Designing a Minibinder for a Phasin Family Protein

How does a small protein grip a helical surface where greasy and polar side chains lie side by side? Covering the greasy ones is favorable, but each polar group stripped of water needs a new partner. Our target, a phasin family protein from Cellvibrionaceae, poses this problem to a minibinder of 65 residues. All structures here are computed, so every effect on binding is a prediction rather than a measurement.

Target sequence: MFDQITEQFQRTLKPVSDLATINAQVTEQLLQQQTNLFTGMMNDGVNFAKNVSEQKDMGAILEAQKSYAEGVQEKLVATTKDAYAVMTQAQEKVGEVLKTAFAEAKENAAEVTAKATKAATKAAAAK

Starting binder: LFKIFRKFIRKNAEFYRELLEFLREVQSGKGLSAEEIEEKALAFLEKQQESFEEFMAELEELESQ

A model of the two together, with the target as the first chain:
């Protein structure tokens, strides 16, 4: 049976539920990026150790070390770019959640709009 | 990079936990008006936006090096 109070209650909770989903997705993606970076760096380190374990020439060892360091740097840069892209997309999703909350508030009058404006002002001042 | 990721992931986990606690409090039906729920929901949205902006600024600083 339709219940106005229950439906309004669920509409109010939807932004919180959506935010929890976005938060979980971002956390999962960043953890996966961190795991991939760590695994890649470990694999490179193992290959470096193999390469230098058979080398007598210090010049060749130093060149192998430089090659390893450059590969790690490349992975760090790529991971940073990928993380920024994840966050850009997540910020767009948070913006959509906020936009949806305001659209629903249009039906519930100026009270909700005043609260959203006041909360946004407080957040900016807290920075 | 690992330090920046670790810091943000921890903050996100704490924030996620706060969201779940809020949802549980609302489900219990104890003492929160619809108006209070809306106010807190909007505050959570603002807090998350600020956290995302802070992390993105840290990433941007690393990239500029």
């Amino acid at each position: 049976m339709f219940d106005q109070i229950t439906e309004q209650f669920q509409r109010t909770l939807k932004p919180v539920s959506d935010l929890a989903t976005i938060n979980a997705q971002v956390t999962e993606q960043l953890l996966q990026q961190q795991t991939n970076l760590f695994t890649g760096m470990m694999n490179d380190g193992v290959n470096f150790a193999k390469n230098v374990s058979e080398q007598k020439d210090m010049g060749a060892i130093l060149e192998a070390q430089k090659s390893y360091a450059e590969g790690v740097q490349e992975k760090l840069v790529a991971t940073t770019k990928d993380a920024y892209a994840v966050m850009t997309q997540a910020q767009e999703k948070v913006g959509e959640v906020l936009k949806t909350a305001f659209a629903e508030a249009k039906e519930n009058a100026a009270e909700v709009t005043a609260k959203a404006t006041k909360a946004a002002t407080k957040a900016a001042a807290a920075k | 990079l690992f330090k920046i990721f670790r810091k943000f992931i921890r903050k996100n986990a704490e924030f996620y936990r706060e969201l779940l606690e809020f949802l549980r409090e609302v489900q219990s039906g104890k003492g929160l008006s619809a108006e209070e729920i809306e106010e807190k929901a909007l505050a959570f949205l603002e807090k998350q936006q600020e956290s995302f902006e802070e992390f993105m600024a840290e990433l941007e600083e690393l990239e500029s090096q």

Each mutant is made from, and compared with, the best binder so far, called the working design. Substitutions always refer to the binder. We begin with a design that has two helices and no reliable placement on the target.

1. Binder F5, in the first helix, has no dependable contacts. What is the predicted effect of F5L on binding? Result: Neutral, so F5 stays. The leucine rests against target Q34, but that contact brings no clear advantage.

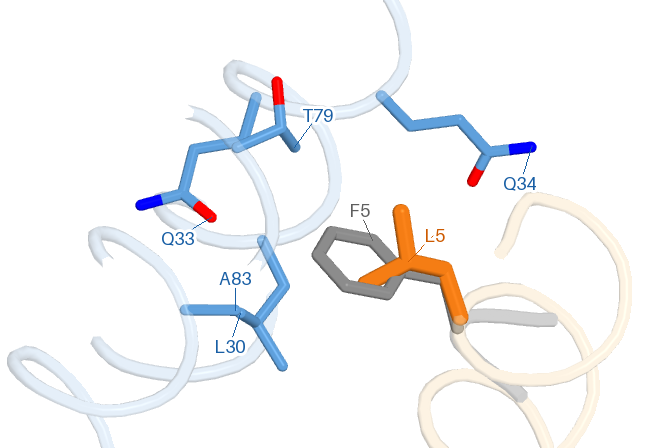
F5L is shown with the old side chain gray, the new one orange, and target L30, Q33, Q34, T79 and A83 blue. Each close-up shows one of several predicted models, with close polar atoms joined by dashes; the text goes by what most predictions agree on, which may be fewer bonds.

2. Binder L1 sits in a loop at the start of the chain, its partners unknown. If we drop L1F from the panel, do we miss a better binder? Result: No, drop it; predicted binding declines. The aromatic mutant has no settled placement either, so contacts cannot explain the loss.

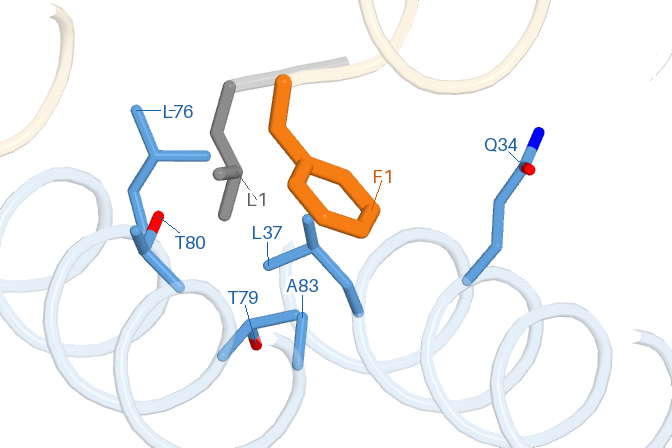
L1F is shown with target Q34, L37, L76, T79, T80 and A83.

3. Binder N12, in the first helix, has no assignable partner. Would N12G change how the binder holds the target? Result: Yes, it is predicted to bind more weakly. Its placement remains uncertain. Glycine removes an amide and tends to loosen helices, and either could matter.

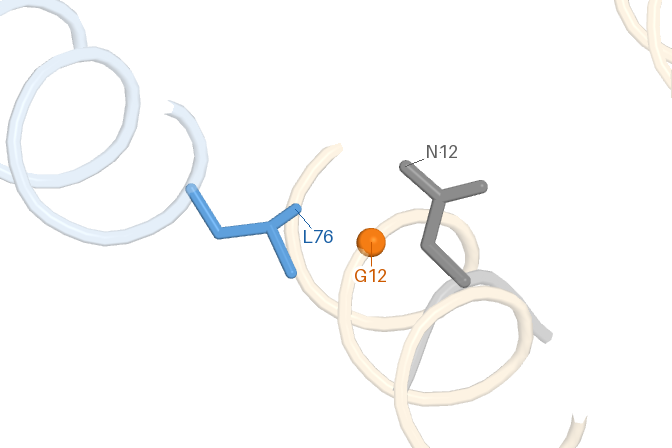
N12G is shown with target L76, the old binder overlaid on the new pose.

4. Binder L42 lies in the second helix, its contacts unresolved. How should we evaluate the effect of L42V on affinity? Result: Predicted affinity decreases. No trustworthy interface emerges, though valine's shorter reach and poorer fit to helices are plausible causes.

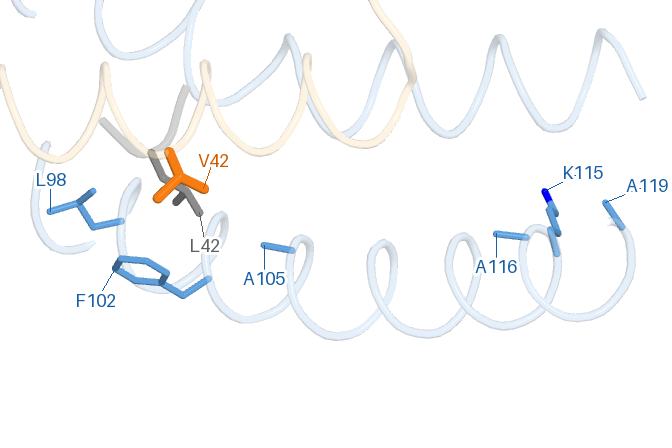
L42V is shown with target residues including L98, F102 and A105.

5. Binder Q48, also in the second helix, lacks established contacts. What does Q48R do to predicted binding? Result: Negative. A neutral amide becomes a longer, positively charged group, but without a reliable complex we cannot say why that hurts.

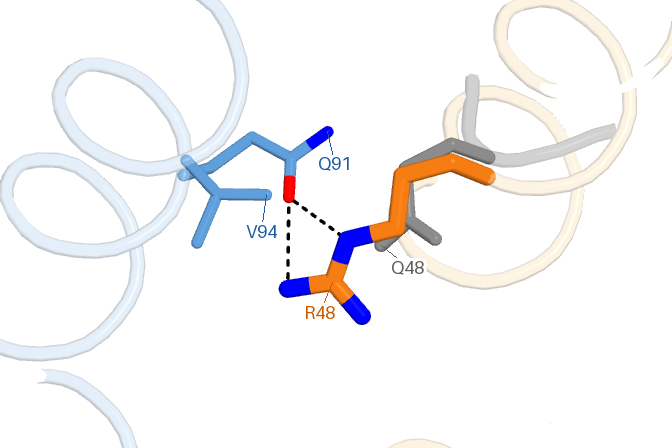
Q48R is shown with target Q91 and V94, the old binder overlaid on the new pose.

6. Binder L59 sits late in the second helix, with no definite partners. Would skipping L59Y mean overlooking a better binder? Result: No, skip it; computed binding declines. Tyrosine adds bulk and a hydroxyl, but the placement is too doubtful to blame either.

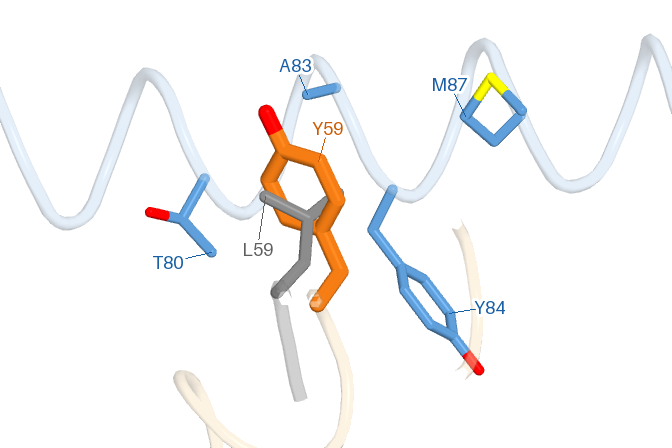
L59Y is shown with target T80, A83, Y84 and M87.

7. Binder L45 and E63, both in the second helix, have no contacts we can trust. Would L45E/E63D bind any differently from the working design? Result: Yes, more weakly, by prediction. The complex stays unresolved. Putting a charge in place of leucine may spoil a nonpolar face, but we cannot separate the two substitutions.

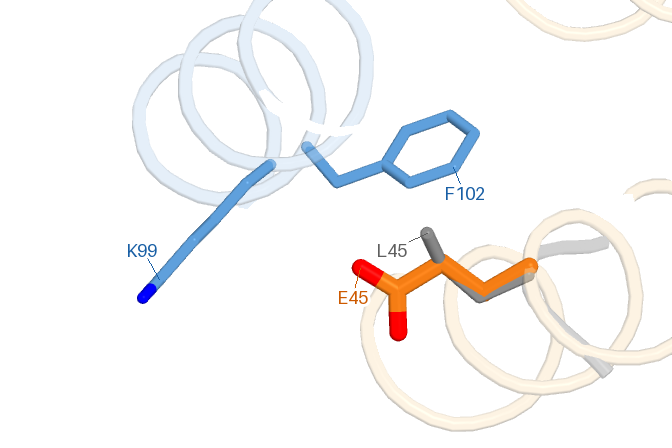
L45E is shown with target K99 and F102, the old binder overlaid on the new pose.

8. Return to binder F5, still without a firm partner. How does F5M affect affinity? Result: Predicted affinity increases, and this becomes the working design. The binder now has a credible placement, with M5 against target L30 and Q34. Since leucine brings no gain here, methionine's long, flexible, unbranched shape may matter more than greasiness alone.

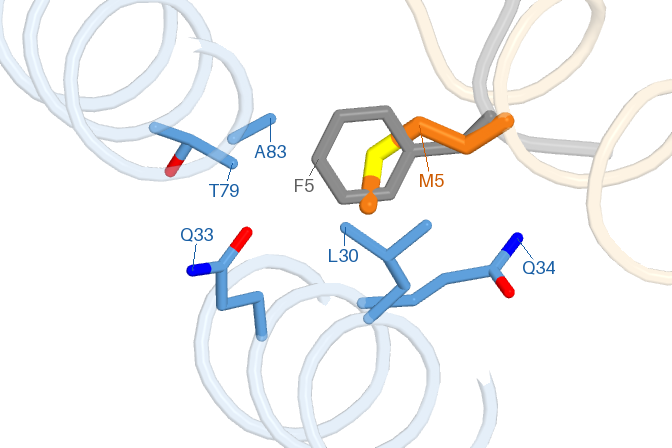
F5M is shown with target L30, Q33, Q34, T79 and A83.

9. Binder F52, in the second helix, lies against target M87, A90 and V94. What, briefly, is the predicted effect of F52N? Result: Strongly negative. The binder loses its defined placement. This working design apparently depends on the ring's nonpolar packing, which a small amide cannot supply.

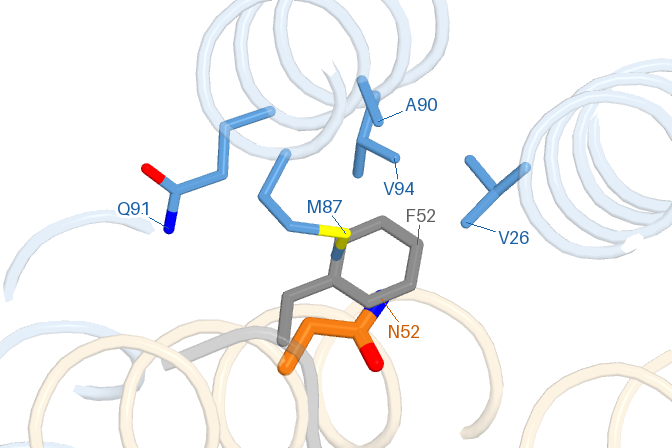
F52N is overlaid on the earlier pose, with target V26, M87, A90, Q91 and V94.

10. Binder L19, in the first helix, meets the target's own L19 and A20. Would leaving out L19I cost us a better binder? Result: No, leave it out; predicted binding falls sharply. The mutant cannot be placed reliably. Isoleucine branches closer to the backbone, which may upset packing in this particular sequence.

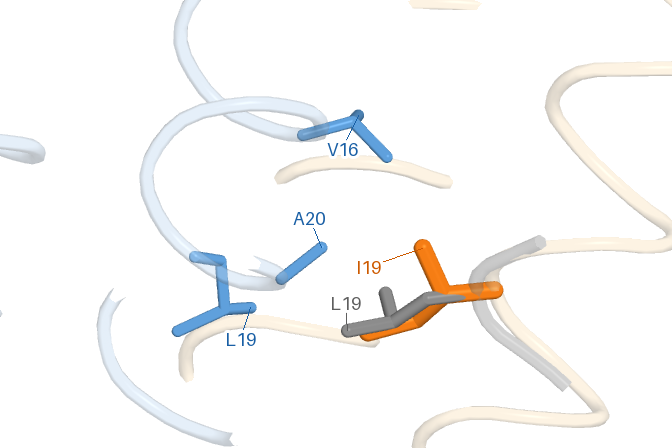
L19I is overlaid on the earlier pose, with target V16, L19 and A20.

11. Binder E53, in the second helix, only grazes target Q91. Would E53Q make any difference to binding? Result: Yes, it is predicted to bind more strongly, and E53Q joins F5M in the working design. Q53 still just brushes target Q91, while binder N12 loses a hydrogen bond to the backbone of target N23. These contacts do not explain the gain.

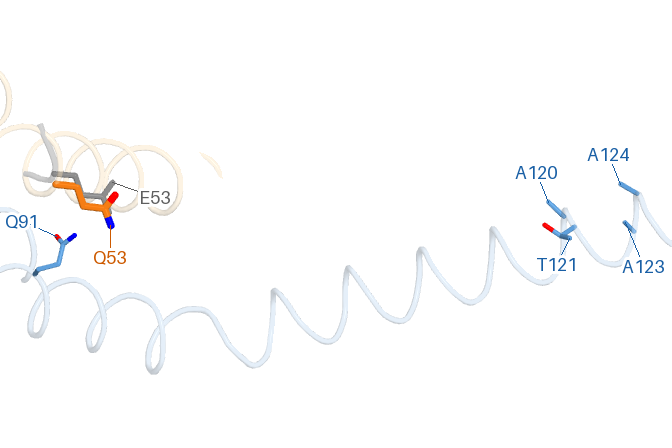
E53Q is shown with target Q91, A120, T121, A123 and A124.

12. Binder L1 now touches target T79 and T80, while binder F52 covers target M87, A90, Q91 and V94. What happens to affinity with L1M/F52Q? Result: Predicted affinity decreases greatly. No dependable complex remains. Losing the ring is the likelier cause, given mutant 9, although L1M is never tested alone.

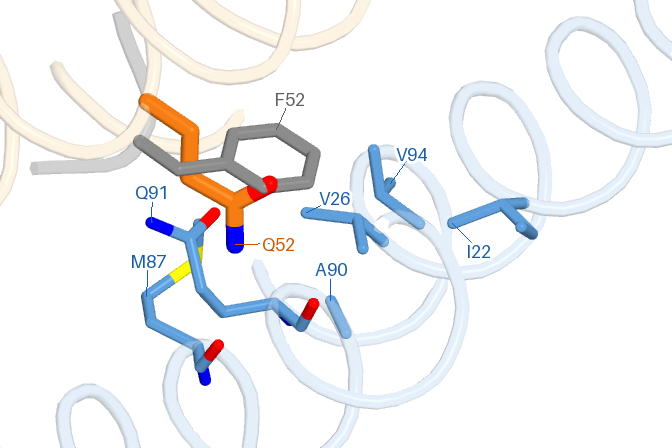
F52Q is overlaid on the earlier pose, with target residues including M87, A90, Q91 and V94.

13. In the first helix, binder L19 contacts target L19 and A20, and binder L23 contacts target L13 and V16. In short, what is the predicted effect of L19I/L23K? Result: Strongly positive, and both substitutions enter the working design. I19 keeps the same partners, while K23 lies along target V16 and S17 and hydrogen bonds to S17. Binder N12 gains two hydrogen bonds with target N23, binder E38 reaches target A105, and binder F15 leaves target L19. Lysine plausibly suits this spot by offering a carbon chain to valine and an amine to serine. Still, L23K is never tested alone, and E53Q has arrived since mutant 10, so credit belongs to the combination.

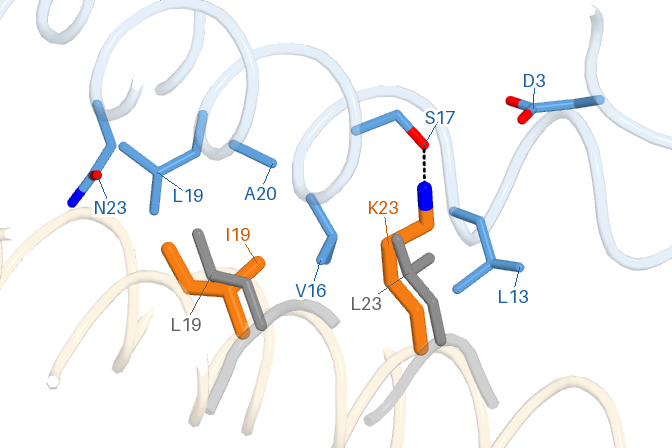
L19I/L23K is shown with target residues including L13, V16, S17, L19, A20 and N23.

14. Binder Q53 makes only glancing contact with target Q91. If we set Q53G aside, do we miss a better binder? Result: No, it is predicted to bind about the same, and Q53 stays. Glycine also skims target Q91. Perhaps the earlier gain comes from removing glutamate's charge, since the amide appears dispensable.

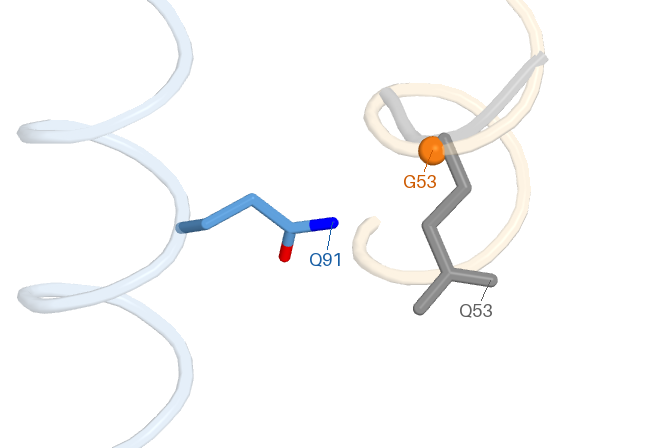
Q53G is shown with target Q91.

15. Binder A34, early in the second helix, has no lasting target contact, while binder F52 covers target M87, A90, Q91 and V94. Would A34K/F52N bind any differently? Result: No, predicted binding is essentially unchanged, and neither substitution is kept. K34 meets target Q8. N52 touches target M87 and Q91 and hydrogen bonds to the latter. Why the contrast with mutant 9? The improved interface elsewhere may cushion the ring's loss, or K34 may compensate.

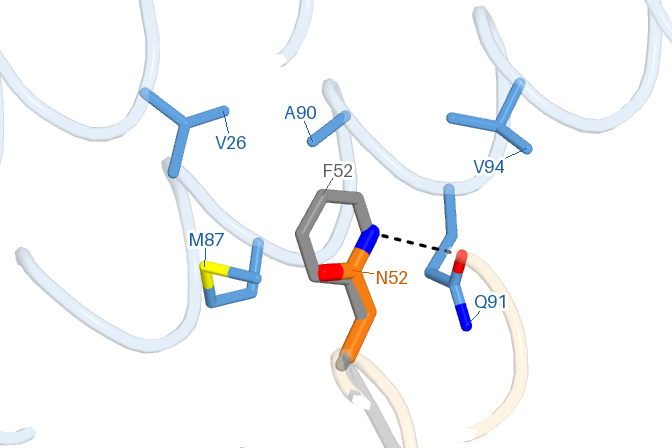
F52N is shown with target V26, M87, A90, Q91 and V94.

16. Binder F52 therefore still covers that same patch. How do we judge the effect of F52G on affinity? Result: Predicted affinity decreases. G52 scarcely reaches target M87 and Q91. Binder N12 trades two hydrogen bonds with target N23 for simple packing, binder Y16 loses target A24, and binder F15 regains target L19. Glycine offers neither a ring nor an amide, and its flexibility may help unsettle distant contacts.

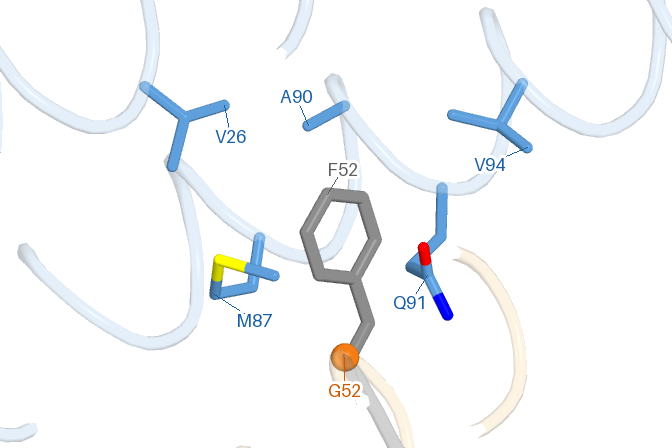
F52G is shown with target V26, M87, A90, Q91 and V94.

17. Binder Y16, in the first helix, rests on target A20, N23 and A24. Binder E38, in the second, touches target A105 and hydrogen bonds to target N108. What is the predicted effect of Y16G/E38I? Result: Neutral, so the working design stands. G16 only grazes target N23, and I38 keeps target A105 without the hydrogen bond. Binder I19 picks up target N23 and binder F52 picks up target V26, so new packing may offset the losses.

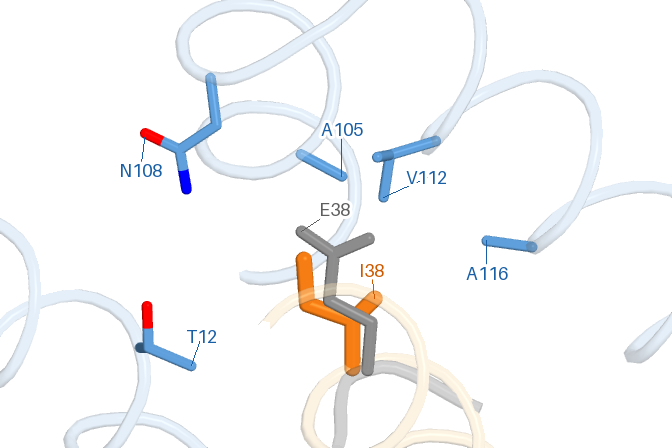
E38I is shown with target T12, A105, N108, V112 and A116.

The best design overall carries F5M/L19I/L23K/E53Q. It has a confidently modelled interface and is predicted to bind far better than the start.

Final binder: LFKIMRKFIRKNAEFYREILEFKREVQSGKGLSAEEIEEKALAFLEKQQESFQEFMAELEELESQ

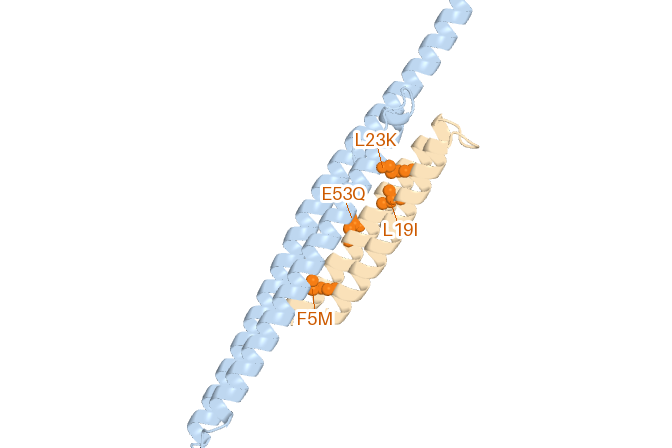
The whole final complex is shown with the target pale blue, the binder pale orange, and side chains that differ from the start as orange spheres.

So what does this target want? The predictions favor a long nonpolar face spread over both binder helices. Binder F2, M5, F8 and I9 cover the target from V26 to M41, with methionine the best of three residues tried at position 5. Binder F52, F55, M56 and L59 meet the target stretch from T80 to V94, and binder L42 and L45 continue from target V97 to F102. Phenylalanine is the safest choice at 52, where asparagine is tolerated only alongside A34K in an already improved design.

Polar side chains appear to belong where they find partners: binder N12 with target N23 and T27, binder Q48 with target N23, and binder K23, introduced together with I19, with target S17. At binder position 53, the predictions favor an uncharged residue over glutamate, while positions 16 and 38 tolerate change as a pair.

They disfavor glycine at binder positions 12 and 52, and L19I alone in the background tested. L1F, L42V, Q48R, L59Y and L45E/E63D also lower predicted binding, though, like N12G, they are tested only before the binder has a reliable placement. Above all, the predictions favor preserving the nonpolar face, pairing the polar groups along it, and judging each substitution in the sequence that surrounds it.